# Substitutions in a nanobody against VanB

The target is the bacterial vanillate O-demethylase oxidoreductase VanB.

Target sequence: MDNTEYSDRIERSVVIQASRGRVWRALTSAEEFGRWFGVDLKGQTFVAGQQTRGQTIYPGYEHMKFDVVVERIEAMDVFSFRWHPYAVDPTVDYSQEPATLVTFTLTEAPRNGTLLAVVESGFDHVPAHRRLEAFGMNSRAWEYQMNNIGQYIATYPGEQGRR

Starting nanobody, numbered sequentially along the chain: QLQLVESGGGLVQAGGSMRLSCAASGTISDYMMGWHRQAPGKQRELVARINNQVILYDDSVKGRFTISRDNTKNTVYLQMNSLKVEDTAVYYCAAEKQKEPVFYGPWETYWGQGTQVTVSS

Every structure and outcome here comes from computational prediction, and none from an experiment.

## Step 1: M32->Y, E100->R, W107->F

Against the target, the variant with M32->Y, E100->R and W107->F probably performs worse than the starting design in the prediction. Beforehand, M32 in CDR1 rests on target E143 and Y144. In CDR3, W107 covers target M137, R140, A141 and Y144, while E100 grazes target Y58 and Y61. The variant cannot be placed reliably, so the cause is unclear, and the starting design stays.

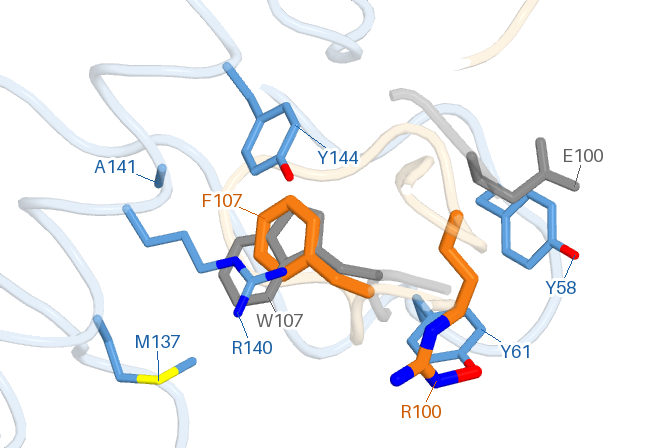
W107->F and E100->R near target Y58, Y61, R140 and Y144, with old side chains gray, new ones orange and target residues blue. In every panel, a dashed line is a polar contact in that particular model; the description keeps to bonds found in a majority of the models.

## Step 2: E100->V, G105->L, P106->K

In this binder, E100->V, G105->L and P106->K together greatly boost predicted binding. V100 packs against target Y58 and Y61, which the glutamate only skims. L105 reaches target Y61, M64 and V88, where glycine has no side chain to offer. K106 gives up most of proline's contact with target Y61.

The binder also shifts, and the backbone of its N52 and Q53 forms hydrogen bonds to target N147. Burying nonpolar side chains against the target's loops plausibly drives the gain. All three substitutions are carried forward.

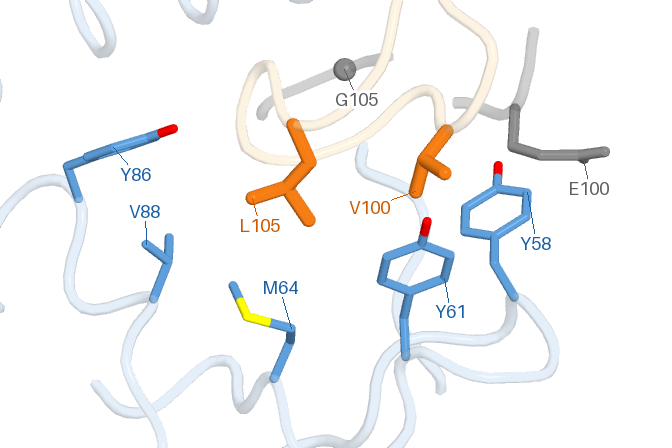
G105->L and E100->V with target Y58, Y61, M64, Y86 and V88.

## Step 3: N51->I, V100->E, V102->T

N51->I, V100->E and V102->T on the target: a large predicted impairment. In CDR2, I51 keeps asparagine's packing on target N147, but E100 largely lets go of target Y58 and Y61. V102 touches target F37, T56 and Y58, whereas T102 retains only Y58, and the pose moves. Polar groups seem ill suited to this aromatic patch. The step 2 design stays.

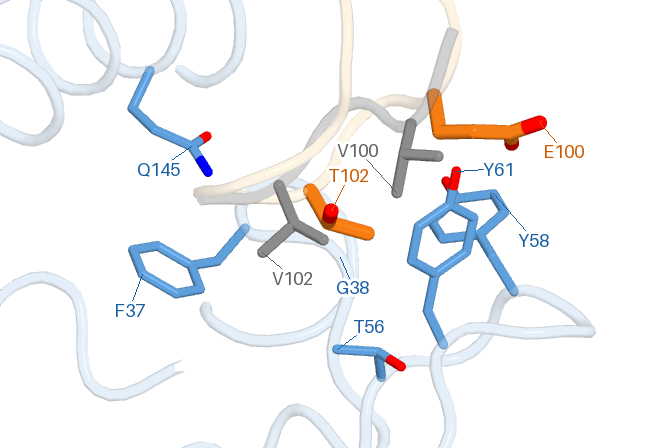
V102->T and V100->E with target F37, T56, Y58 and Y61.

## Step 4: K97->Q

Predicted binding of the target deteriorates sharply after K97->Q. In the best design so far, this CDR3 lysine only brushes target Y144, and the variant has no dependable pose. Direct contacts do not explain the loss, though the lysine may help hold the loop's shape. K97 is kept.

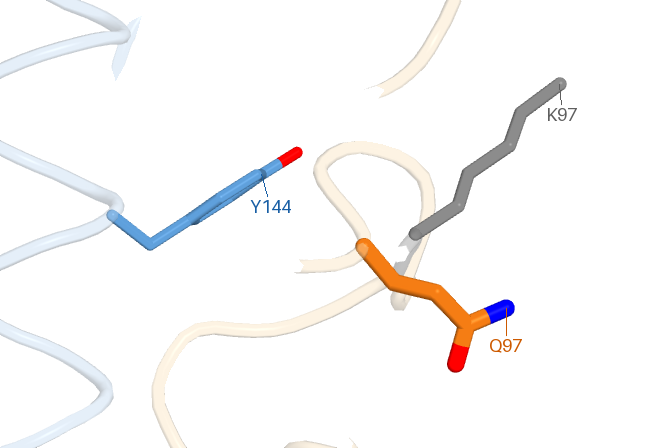
K97->Q with target Y144.

## Step 5: Q53->N, V54->R, L56->Y

The variant with Q53->N, V54->R and L56->Y shows much poorer predicted binding. Before these CDR2 changes, Q53 hydrogen-bonds to target N147 and Q151, V54 sits against target V14, M146 and N147, and L56 hardly reaches target R12 and E143. A long, charged arginine may not fit valine's largely nonpolar site, but the new pose is too uncertain to tell. None of the three is kept.

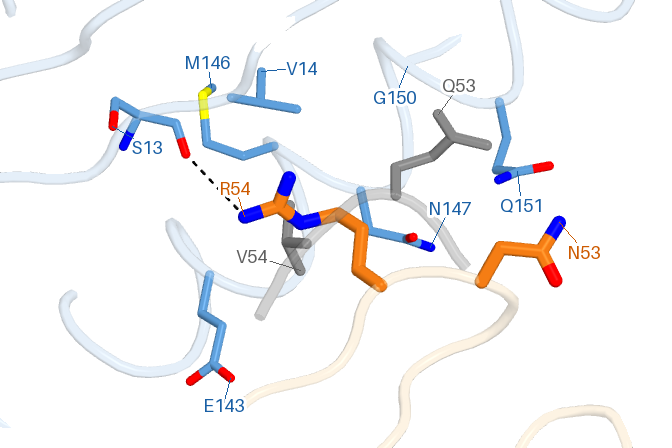
V54->R and Q53->N with target V14, M146, N147 and Q151.

## Step 6: Q53->L, Q98->R, F103->I

Computed against the best design so far, Q53->L, Q98->R and F103->I are strongly negative for binding. Leucine cannot reproduce the side-chain hydrogen bond from binder Q53 to target Q151. Arginine adds charge where Q98 meets target Y144, and isoleucine removes the ring lying on target T56, M64 and V88. With no trustworthy pose, any of these could be responsible. The set is dropped.

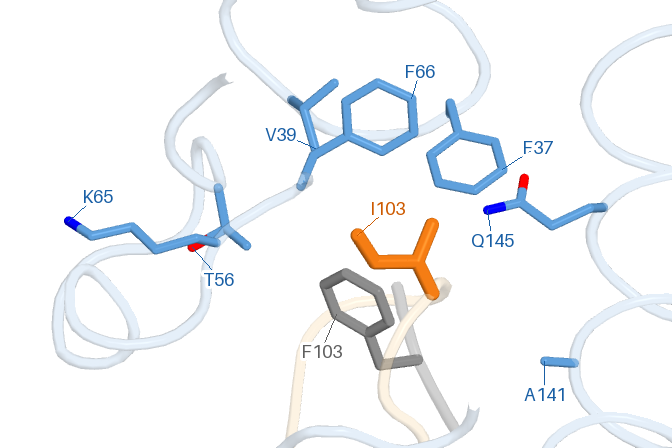
F103->I with target F37, V39, T56, K65 and F66.

## Step 7: K106->P

Against the target, the K106->P variant is predicted to perform far worse than the best design so far. K106 has only marginal contact with target Y61, and the variant's placement is uncertain. Proline packs on that tyrosine in the starting design, where it follows glycine, so its rigid backbone may be harder to accommodate after binder L105. K106 stays.

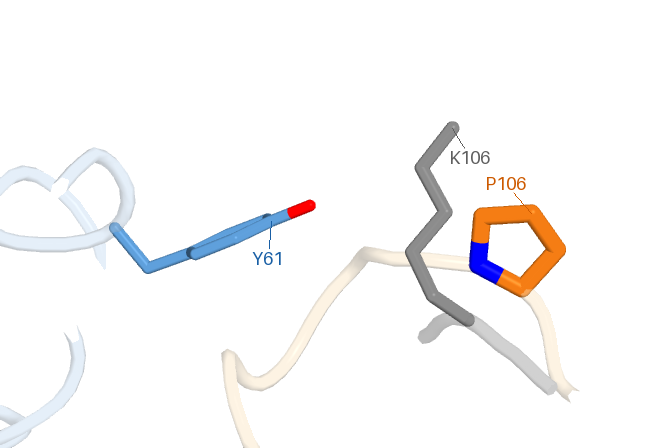
K106->P with target Y61, the variant overlaid on the earlier design's pose.

## Step 8: L56->H, Q98->P, Y104->S

In this binder, L56->H, Q98->P and Y104->S boost modelled binding. H56 packs on target R12 and E143 and hydrogen-bonds to R12, suggesting that a polar ring suits this charged spot better than leucine. P98 keeps the contact with target Y144 and may stiffen CDR3.

Y104 lies along target M137, R140, A141 and Y144, with a hydrogen bond to R140. The smaller S104 instead tucks against target Y86 and M137 and hydrogen-bonds to the latter's backbone. Credit cannot be divided among the three, and all are carried forward.

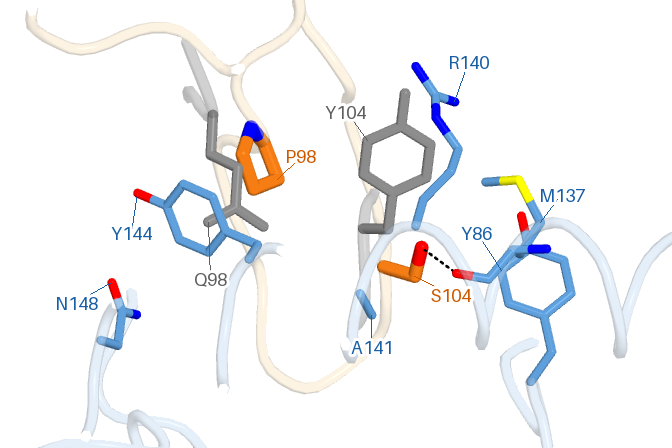
Y104->S and Q98->P with target Y86, M137, R140 and Y144.

## Step 9: V54->S, S104->Q, W107->Q

V54->S, S104->Q and W107->Q on the target: a large computed impairment. Serine offers less nonpolar surface than V54 to target V14 and M146. Glutamine may fit poorly where S104 meets target Y86 and M137, and it lacks the broad ring that W107 lays on target R140. These remain inferences, since no reliable pose emerges. The step 8 design stays.

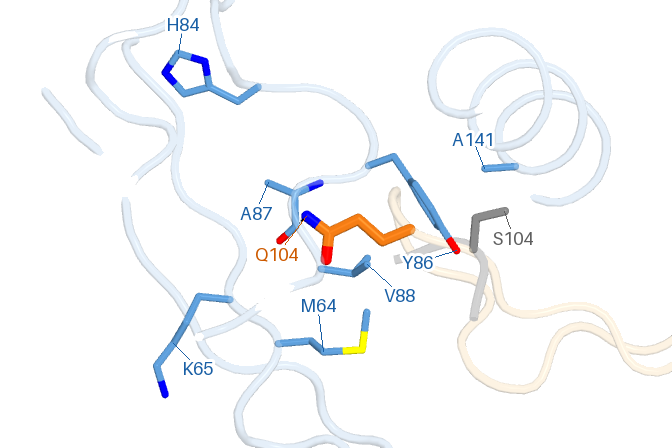
S104->Q with target M64, Y86, V88 and A141.

## Step 10: R49->G, V102->L, S104->T

Expected binding deteriorates severely after R49->G, V102->L and S104->T. Glycine removes the salt bridge from CDR2 to target E143. Leucine adds bulk where V102 meets target F37, V39 and Y58, and threonine adds a methyl group where S104 meets target Y86 and M137. The new contacts are uncertain, so lost charge pairing and crowding are both possible causes. The variant is set aside.

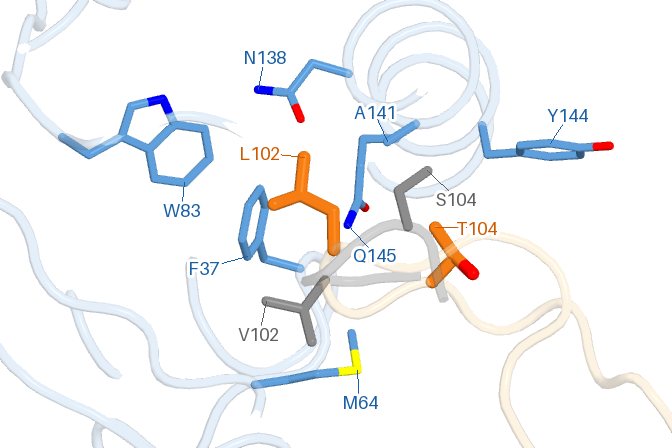
V102->L and S104->T with target F37, M64, W83 and A141.

## Step 11: L105->G

The L105->G variant shows poorer predicted binding. Leucine packs against target M64, Y86 and V88, while glycine only skims target Y86 and M137. The effect spreads along CDR3, with binder V102 leaving target F37 and V39. This single substitution isolates the value of L105, which appears both to cover a hydrophobic patch and to position its neighbours. L105 is retained.

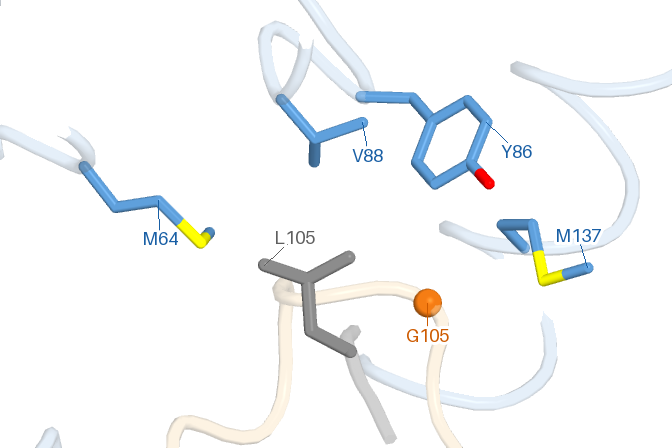
L105->G with target M64, Y86, V88 and M137.

## Step 12: R49->K, H56->W, S104->V

Computed against the best design so far, R49->K, H56->W and S104->V are negative for binding. K49 preserves the salt bridge to target E143, but in a shifted pose it also engages target M1 and N3. W56 leaves target R12 and E143 for N3, and V104 lacks serine's hydrogen bond to target M137.

Binder V54 also loses its seat on target V14, M146 and N147. The new contacts at the target's N-terminus apparently do not compensate, and the set is dropped.

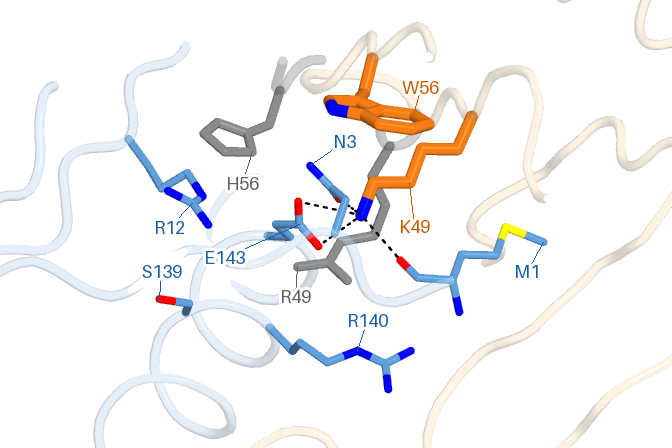
R49->K and H56->W with target M1, N3, R12, R140 and E143.

## Step 13: V54->Q, H56->I, F103->L

Against the target, the variant with V54->Q, H56->I and F103->L is predicted to perform far worse than the best design so far. Q54 trades valine's packing on target V14, M146 and N147 for glancing contacts. I56 keeps target E143 but loses the hydrogen bond to target R12. L103 holds target M64 without reaching T56 and K65 as phenylalanine does. Thinner contact at each site likely adds up, and none is kept.

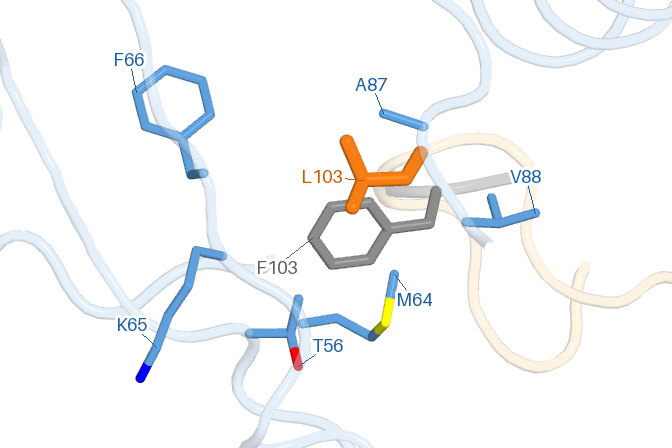
F103->L with target T56, M64, K65 and F66.

## Step 14: N52->T, P101->A, V102->M

In this binder, N52->T, P101->A and V102->M greatly reduce predicted binding. T52 hydrogen-bonds to target N147 and Q151, which asparagine scarcely touches. However, A101 loses target Y58, and M102 exchanges target V39 and Y58 for T56 and M64. Extra hydrogen bonds in CDR2 seem not to repay the lost packing on that tyrosine. The step 8 design stays.

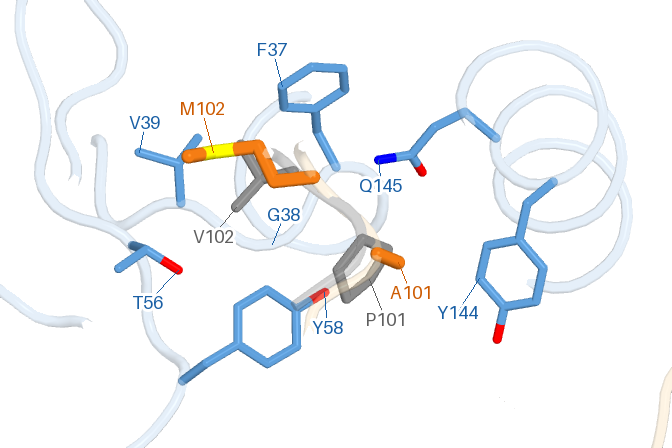
V102->M and P101->A with target F37, V39, T56, Y58 and Y144.

## Step 15: N52->G

N52->G on the target: a predicted improvement. Asparagine grazes target N147 and Q151, and glycine grazes only N147, so direct contact does not explain the gain. Next door, binder N51 gains a hydrogen bond to the backbone of target E143, perhaps because glycine lets the CDR2 turn relax. Binder M32 loses its contact with target Y144, and binder T109 its hydrogen bond to target R140. G52 is carried forward.

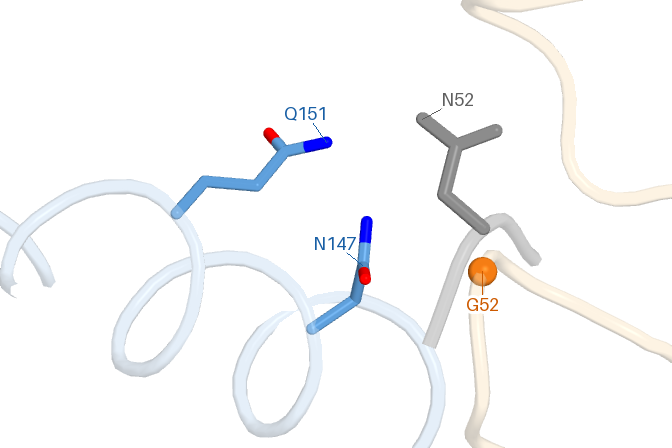
N52->G with target N147 and Q151.

## Step 16: P98->K, P101->Y, W107->E

Modelled binding deteriorates steeply after P98->K, P101->Y and W107->E. Both prolines pack on target Y144, P101 also meets target Y58, and W107 lies against target R140. Replacing the prolines may loosen CDR3, and although glutamate could pair with arginine, no credible pose shows it doing so. The substitutions are not kept.

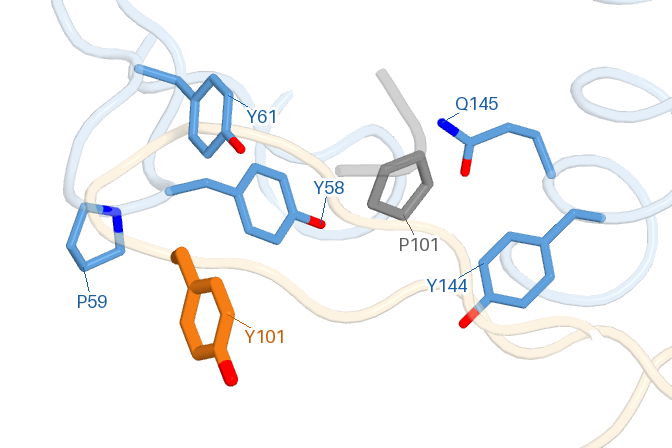
P101->Y with target Y58, Y61 and Y144, the variant overlaid on the earlier design's pose.

## The best design overall

The step 15 design ranks highest, with a confidently modelled interface and far better predicted binding than the start. It carries N52->G, L56->H, Q98->P, E100->V, Y104->S, G105->L and P106->K.

Final sequence: QLQLVESGGGLVQAGGSMRLSCAASGTISDYMMGWHRQAPGKQRELVARINGQVIHYDDSVKGRFTISRDNTKNTVYLQMNSLKVEDTAVYYCAAEKPKVPVFSLKWETYWGQGTQVTVSS

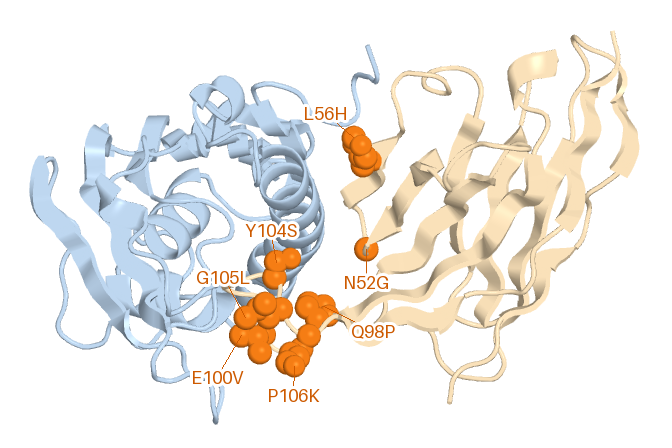
The whole final complex, with the target pale blue, the binder pale orange and side chains that differ from the start as orange spheres.

## What VanB wants from a binder

The predictions favor a nonpolar stretch in CDR3. Binder V100, P101 and V102 gather around target Y58, with V102 extending to target F37 and V39. Binder F103 covers target T56, M64 and K65, and binder L105 covers target Y61, M64, Y86 and V88. Between them, the small, polar S104 bonds to the backbone of target M137.

Along the target helix, the favored design pairs binder E96 with target R140 and binder R49 with target E143, while binder W107 and P98 rest on target R140 and Y144, respectively. In CDR2, the predictions favor a flexible G52, a compact nonpolar V54 against target V14 and M146, and a hydrogen-bonding H56 beside target R12.

Single substitutions support G52 and argue against glutamine at binder position 97, glycine at 105 and proline at 106, so even residues with little target contact deserve care. Less directly, combined substitutions argue against polar or charged side chains at binder positions 54, 100 and 102, and against replacing binder R49, P101, F103 or W107.